# A minibinder at the surface of a bacterial toxin

How can a small protein fit a surface where greasy side chains lie among lysines, arginines and histidines? Covering nonpolar groups is generally favorable, but any charged group stripped of water needs a partner in return. This site, on a bacterial toxin or one domain of it, poses both problems to an 88-residue minibinder.

Target sequence: MPKFLWSIEKNRALKEHSDRHICFEDIVAGIDAGGLLDDIEHPNFEKYPNQRILVVAFSGYVYAVPYIQEADGSLFLKTAFPSRRLRRIYLPGEDHDEET

Starting binder: HDYLKELGIESAEDFAIYLYLQLLQVMDDNPNASKKEVKKKFAKKMAKKFPGQISEEDWLELLGDKDSTTFEYSEVKDFLKKNGIKVQ

Predicted complex (target, then binder):
């Protein structure tokens, strides 16, 4: 497992203010449980080749987790937000489209 | 209200990724829609997510005549600033 890093302040903001109260510990727990579904290129990869997106299943949702790969191989997690589109792509046997 | 905080977003860069996924979702939900129809549906959807802060018309202006699904970071940052939203 690579080392995951994040801002303590950002993690608190996610816990307190995000819609689902997701935090980076939840993301790591999802990965540890075999929920790392993909690691995809940033949509602007030509400009930002060291930025990527983890696709992580946790507690019935699929999260987009933008991250920066550090020089030492650590992954700095920037944020996490759910994505209905990614859920459809990576968990196609589940027909729950109630997320916004 | 700080709608970006509810999304877990503090930077224009992360918001650009969010907008990309939202635009793709509208396209996937409307596979037979024209580009113009997709833009209108996206703008309506996003206006509901930022009620009283960013109008449907402002969202349509961000999209303009674009043919791509990606958003440039500078254009998103300028858009947020124009609408009174501070980001890192």
């Amino acid at each position: 497992m690579p080392k995951f890093l994040w801002s303590i302040e950002k993690n608190r903001a996610l816990k307190e203010h995000s819609d689902r109260h997701i935090c980076f510990e939840d993301i790591v727990a999802g990965i540890d449980a075999g929920g790392l579904l993909d690691d995809i290129e940033h949509p602007n990869f030509e400009k930002y080749p060291n930025q990527r997106i983890l696709v992580v299943a946790f507690s019935g949702y699929v999260y987009a987790v933008p991250y920066i790969q550090e020089a030492d191989g650590s992954l700095f997690l920037k944020t996490a937000f759910p994505s209905r589109r990614l859920r459809r792509i990576y968990l196609p046997g589940e027909d729950h489209d109630e997320e916004t | 209200h700080d709608y970006l905080k509810e999304l877990g977003i503090e930077s224009a860069e992360d918001f650009a990724i969010y907008l990309y996924l939202q635009l793709l979702q509208v396209m996937d939900d409307n596979p037979n829609a024209s580009k113009k129809e997709v833009k209108k549906k996206f703008a309506k959807k996003m206006a509901k997510k930022f009620p009283g802060q960013i109008s449907e018309e402002d969202w349509l202006e961000l999209l303009g005549d674009k043919d791509s699904t990606t958003f440039e970071y500078s254009e998103v940052k300028d858009f947020l600033k124009k609408n009174g939203i501070k980001v890192q």

Every structure and every effect on binding described here is computed, not measured. Each trial alters the template, meaning the best design so far, and its changes carry forward only if the variant ranks higher.

## Helix 2 and the loop leading into it

Binder L24, on helix 2, rests against target R85. What does L24D do?

It ranks lower than the template, and no reliable pose emerges. Aspartate might seem a natural partner for arginine, but leucine probably covers the hydrocarbon part of that side chain, which a short, charged group does poorly.

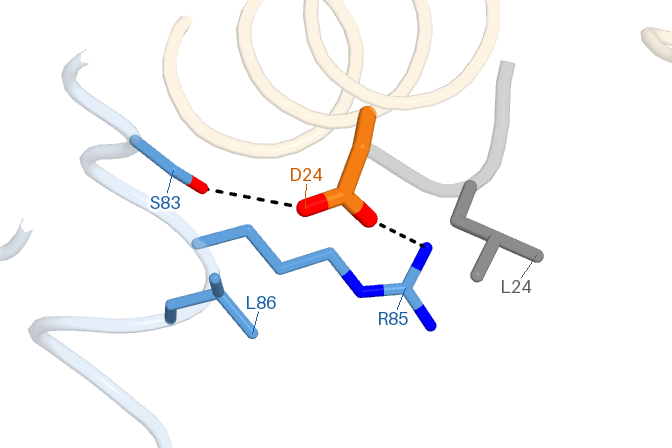
L24D beside target S83, R85 and L86, with the old side chain gray, the new one orange and target residues blue. Here and below, any dashes link polar atoms that lie close in one sampled model; the text goes by what most predictions agree on, which may be fewer bonds.

One turn earlier, binder L21 lies against target F81. How does L21M compare?

The change is predicted to weaken binding. The variant's placement is uncertain, so its contacts offer no explanation. Both residues are nonpolar, which suggests that leucine's compact, branched shape matters here.

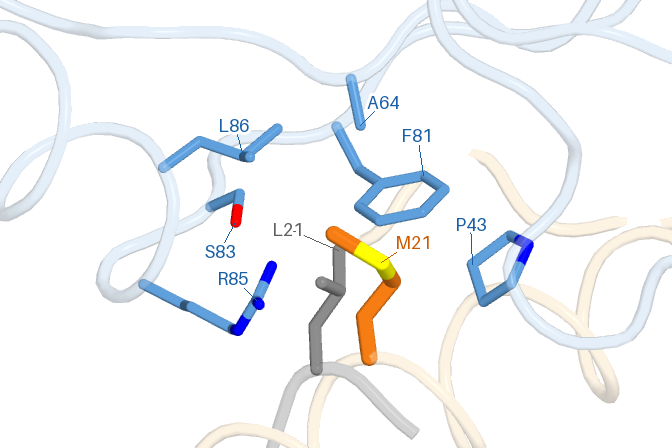
L21M near target F81, R85 and L86.

Binder D14 touches target T79 and forms a salt bridge with target K78, while binder D28 pairs with target R85. What follows from D14M/D28Y?

The pair scores below the template and has no dependable docking. Losing salt bridges at both ends of helix 2 is a plausible cause, as is the added bulk, but the trial cannot separate the changes.

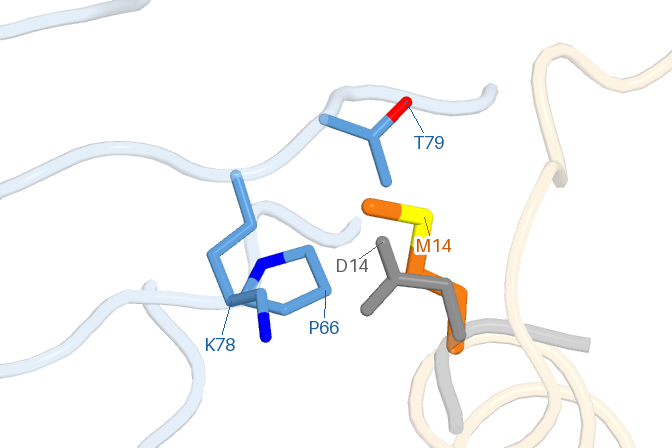
D14M near target P66, K78 and T79.

Binder Q25 lies along target R84 and R85, close to the salt bridge of binder D28. What happens when Q25E/D28Q moves the negative charge by one turn?

The ranking hardly moves, and the template stays. E25 forms salt bridges with target R84 and R88, while Q28 only grazes target R85, R88 and I89. The new pairing may offset the loss of the old one.

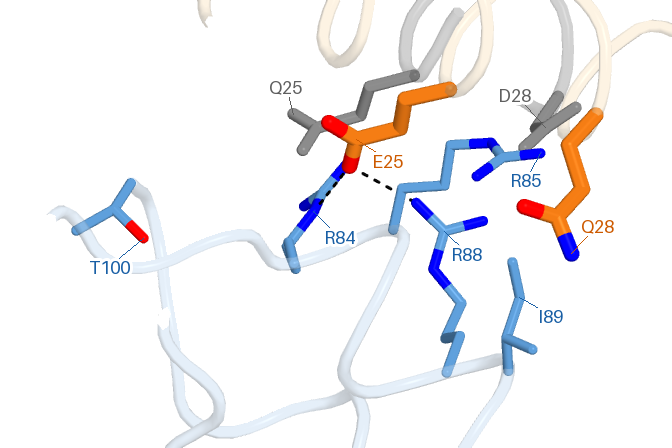
Q25E/D28Q beside target R84, R85, R88 and I89.

In the loop before helix 2, binder I9 makes faint contact with target K10 and T79. Does I9H matter?

It is expected to hurt, and the binder no longer has a well-defined position. Such slight contacts do not explain the result. Isoleucine may help shape the loop in a way that the more polar histidine cannot.

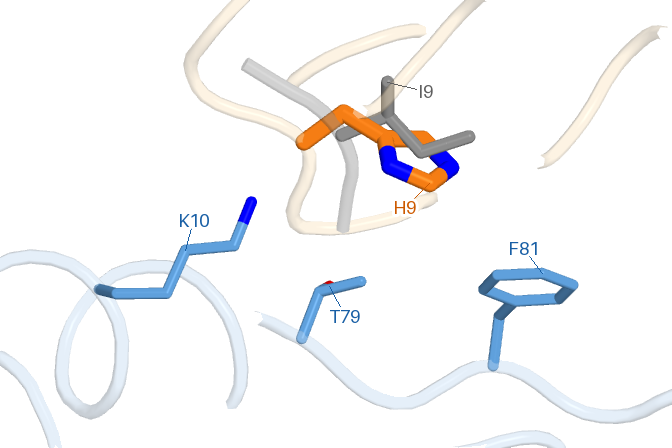
I9H near target K10, T79 and F81.

Binder D28 pairs with target R85. How does D28W fare as a single change?

This variant ranks lower, with no trustworthy pose. Tryptophan gives up the salt bridge, but so does glutamine in the neutral Q25E/D28Q pair. Either a large ring fits poorly here, or the lost charge needs a replacement nearby.

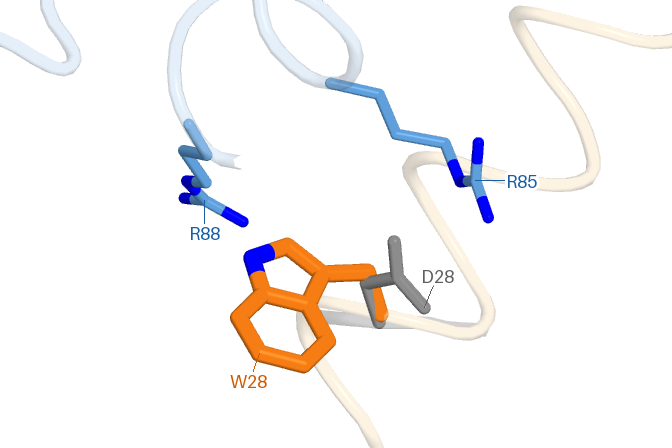
D28W laid onto the template's pose, beside target R85 and R88.

## Helix 1 and the approach to helix 2

The binder's loop residue E10 sits against the target's K10. What is the effect of E10A?

Binding is predicted to weaken, and the complex cannot be placed with confidence. Alanine has neither reach nor negative charge, so it probably offers the lysine too little.

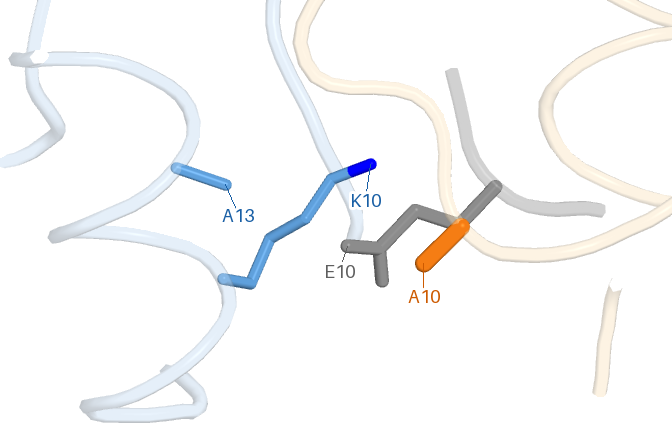
E10A near target K10 and A13.

On helix 1, binder K5 leans on target H17. Where does K5R rank?

It comes out about level and is not kept. Arginine meets the same histidine, suggesting that either long, positive side chain can do this job.

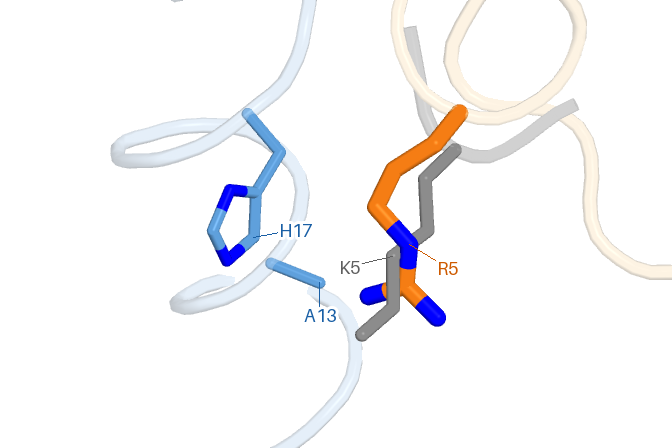
K5R beside target A13 and H17.

Early in helix 2, binder E13 forms a salt bridge with target K78. What comes of E13N?

The variant ranks higher and becomes the template. N13 hydrogen-bonds to target H42 and touches target Y48, while binder Y73 loses its hydrogen bond and packing with that histidine. Because binder D14 can already pair with target K78, the glutamate may be dispensable, leaving this position better used by a small amide.

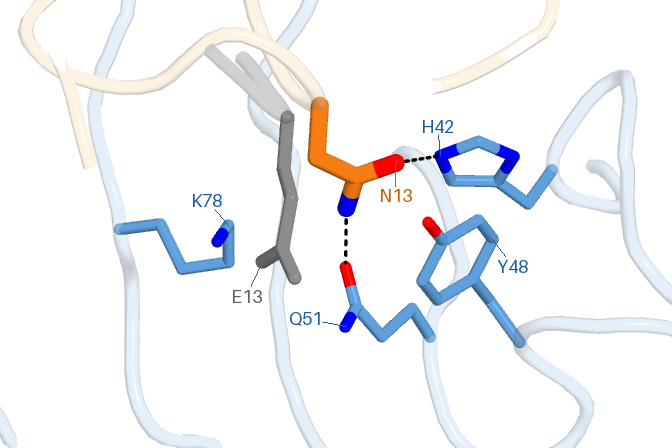
E13N among target H42, Y48, Q51 and K78.

## The face of helix 2 and its flanks

Binder I17 nestles among target H42, P43, I53, P66 and F81, and binder D29 pairs with target R88. How does I17D/D29E fare?

It scores far below the template and yields no reliable pose. Burying a carboxylate in a largely nonpolar pocket seems a likelier cause than lengthening an acid beside arginine, although neither change is tested alone.

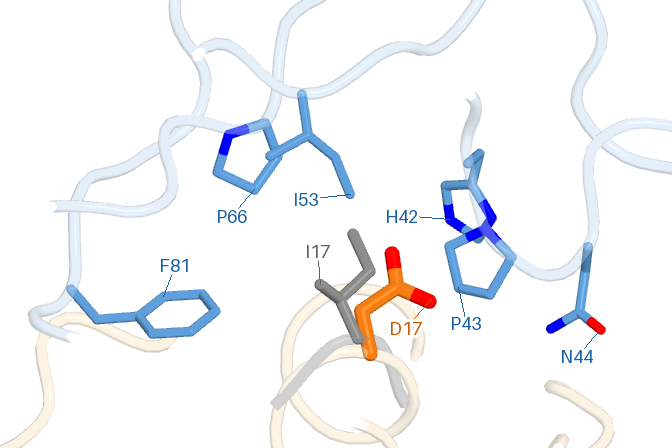
I17D laid onto the template's pose, among target H42, P43, I53, P66 and F81.

Binder L24 still contacts target R85. What does L24D do now that the template carries E13N?

Here it is predicted to weaken binding greatly, again without a settled arrangement of the chains. A loss in both backgrounds supports the inference that this position suits a nonpolar side chain better than a short acid.

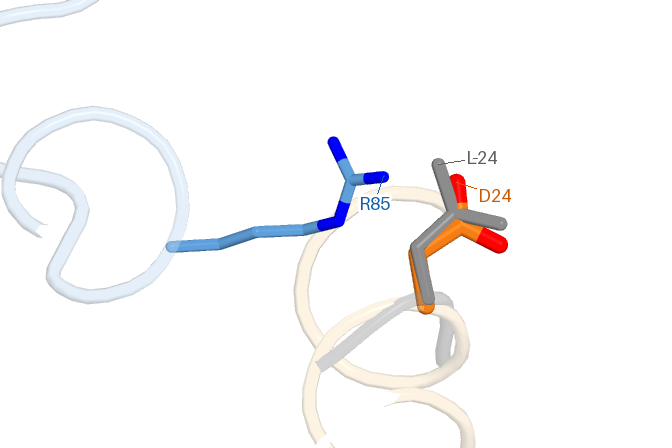
L24D laid onto the template's pose, beside target R85.

Binder L7, on helix 1, brushes target A80 and F81, while binder D29 bridges to target R88. What results from L7G/D29L?

The pair ranks lower. G7 only skims target H17 and S18, L29 has marginal contact with target R88 and E99, and the backbone hydrogen bond between binder E6 and target D19 disappears. Glycine may loosen helix 1, and leucine cannot keep the salt bridge, so either could contribute.

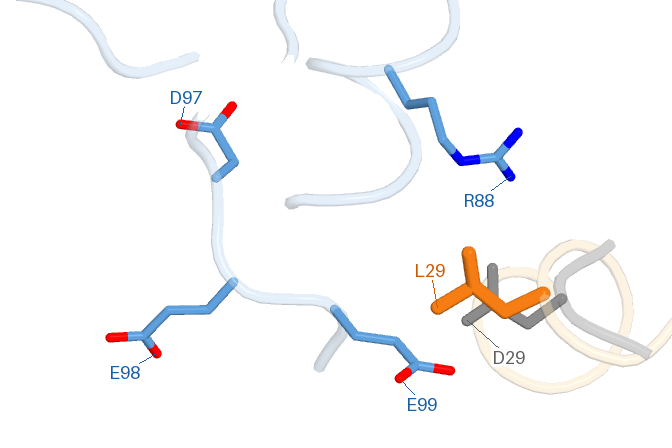
D29L near target R88 and E99.

Binder E10 now forms a salt bridge with target K10, and binder Y20 lies against target P43. What does E10D/Y20W do?

It scores far above the template, and both changes carry forward. D10 keeps the salt bridge and W20 keeps the proline contact, so the contacts alone do not explain the size of the gain. A broader ring may cover the proline better, and a shorter acid may lose less freedom on pairing, but neither can be credited separately.

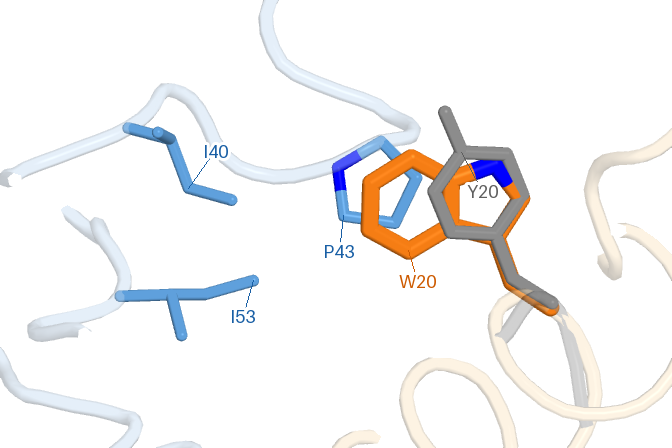
Y20W beside target I40, P43 and I53.

In this template, binder Q25 touches target R85. How does Q25M compare?

It is predicted to strengthen binding and joins the template. M25 stretches across target R84, R85 and R88. Its flexible, nonpolar chain probably fits along the arginines' hydrocarbon stems, leaving their charged tips available to water or neighboring acids.

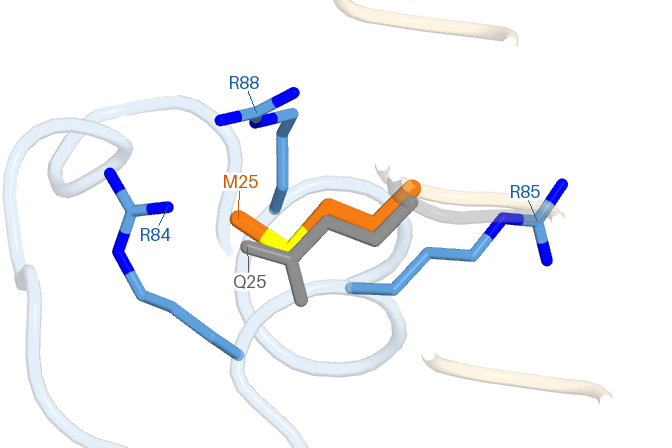
Q25M among target R84, R85 and R88.

## Around the target's Y48

On helix 5, binder Y73 has only a glancing contact with target Y48. What follows from Y73E?

The change is expected to help, and it is kept. E73 makes a hydrogen bond to target Y48. With its earlier bond to target H42 gone, the binder's tyrosine seems to contribute little, whereas a carboxylate is a good partner for the target's hydroxyl.

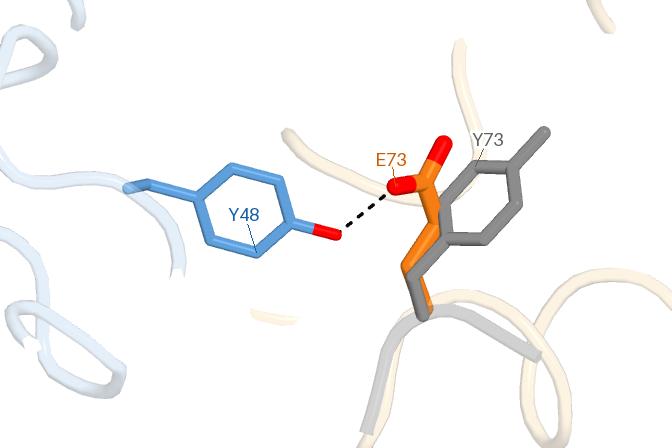
Y73E beside target Y48.

Binder I9 now rests on target F81, and binder N13 hydrogen-bonds to target H42 and Q51. Where does I9Y/N13W rank?

It falls far below the template. Y9 leaves target F81 for target E9, K10 and A13. W13 touches target H42, Y48 and Q51 but hydrogen-bonds only to the glutamine. Elsewhere, binder E6 loses its backbone bond to target D19, and binder I17 loses target P43. Together, the larger rings may push the binder out of its seat.

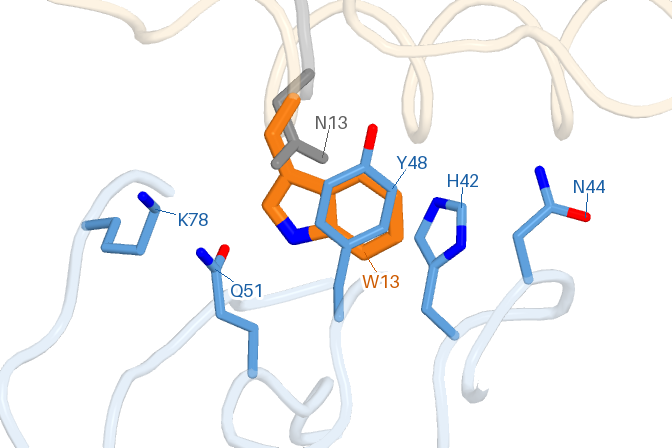
N13W among target H42, Y48, Q51 and K78.

## The F81 patch and the target's tail

Binder L21 contacts target F81 and L86, and binder D29 retains its salt bridge to target R88. What is the effect of L21Y/D29L?

The variant scores below the template. Y21 keeps target L86 but loses F81, and L29 scarcely reaches target R88. A poorer fit at position 21 would agree with L21M, though the missing salt bridge could also account for the drop.

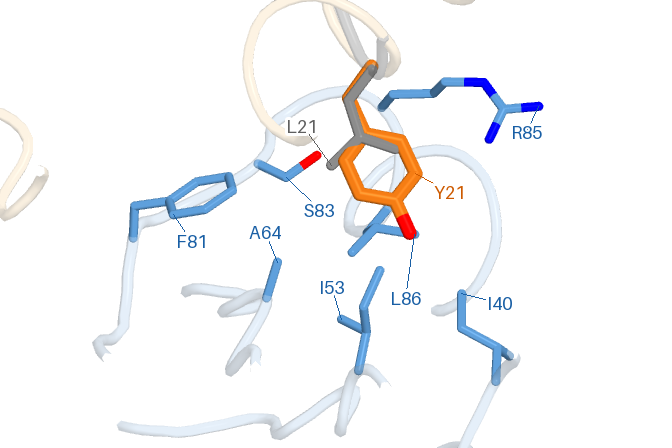
L21Y near target I53, A64, F81 and L86.

Binder I17 occupies the pocket lined by target H42, P43, I53, P66 and F81. What does I17Q do by itself?

It ranks far lower, and no credible pose is found. Glutamine is uncharged, so a buried charge is not needed to spoil this site. The pocket probably leaves polar groups without the partners they have in water.

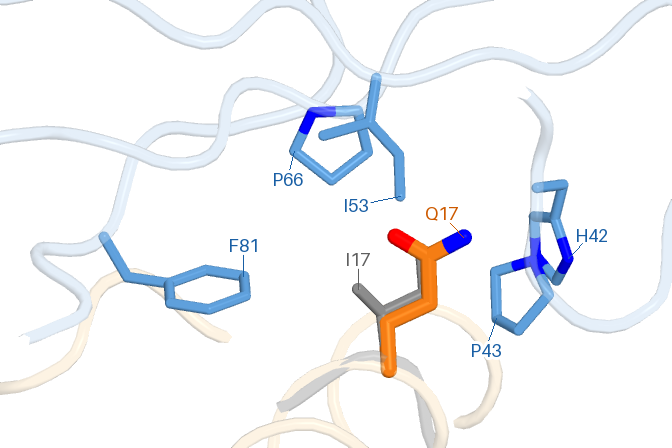
I17Q laid onto the template's pose, among target H42, P43, I53, P66 and F81.

On helix 3, binder K49 lightly touches target E99 and T100. Does K49Y shift the ranking?

It makes essentially no difference, and the template stands. Y49 lies against target T100 and hydrogen-bonds to its backbone. Chain ends are often mobile, which may explain why this added contact brings no predicted gain.

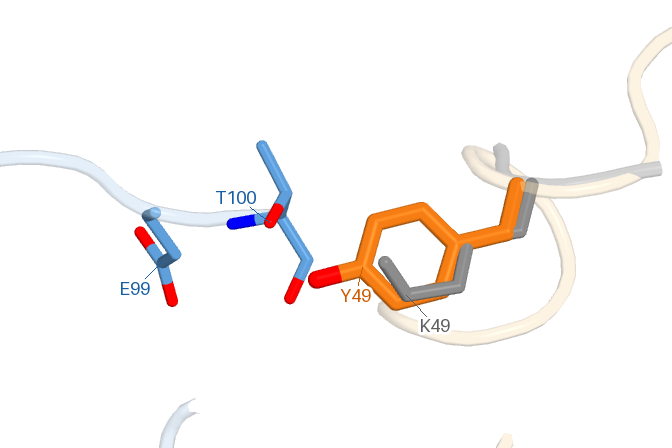
K49Y beside target E99 and T100.

## The whole interface

The best design carries E10D/E13N/Y20W/Q25M/Y73E. It ranks far higher than the start, and its interface is predicted with confidence.

Final binder: HDYLKELGIDSANDFAIYLWLQLLMVMDDNPNASKKEVKKKFAKKMAKKFPGQISEEDWLELLGDKDSTTFEESEVKDFLKKNGIKVQ

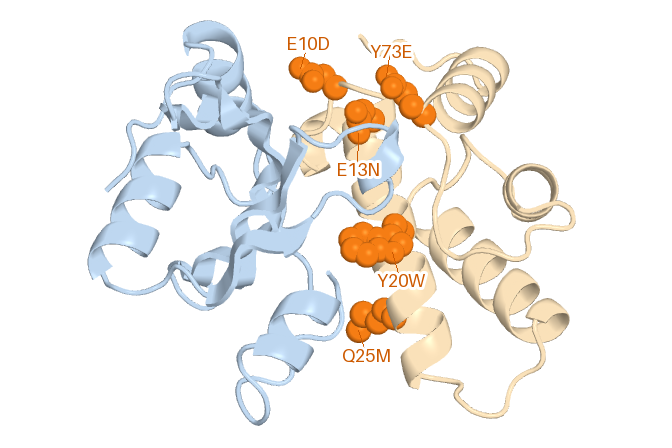
The final complex, with the target pale blue, the binder pale orange and side chains that differ from the start as orange spheres.

The predictions favor a nonpolar stripe along binder helix 2: isoleucine at 17 in the pocket, leucine at 21 against target F81 and L86, and leucine at 24 and methionine at 25 against the arginines. Tryptophan at 20, over target P43, is favored in combination with aspartate at 10, which pairs with target K10.

Around that stripe, they favor well-placed polar partners: a small amide at 13 for target H42 and Q51, and glutamate at 73 for target Y48. The best design also retains acids at 14, 28 and 29 for target K78, R85 and R88, though of these only position 28 is tested alone.

The predictions argue against polar replacements at binder positions 9, 17 and 24, alanine at 10, methionine at 21, a bulky ring at 28, and large aromatics at 9 and 13 together. Beside this target's positive residues, they favor an acid at some positions and a nonpolar chain at others, probably depending on whether the binder faces the charged tip or the stem.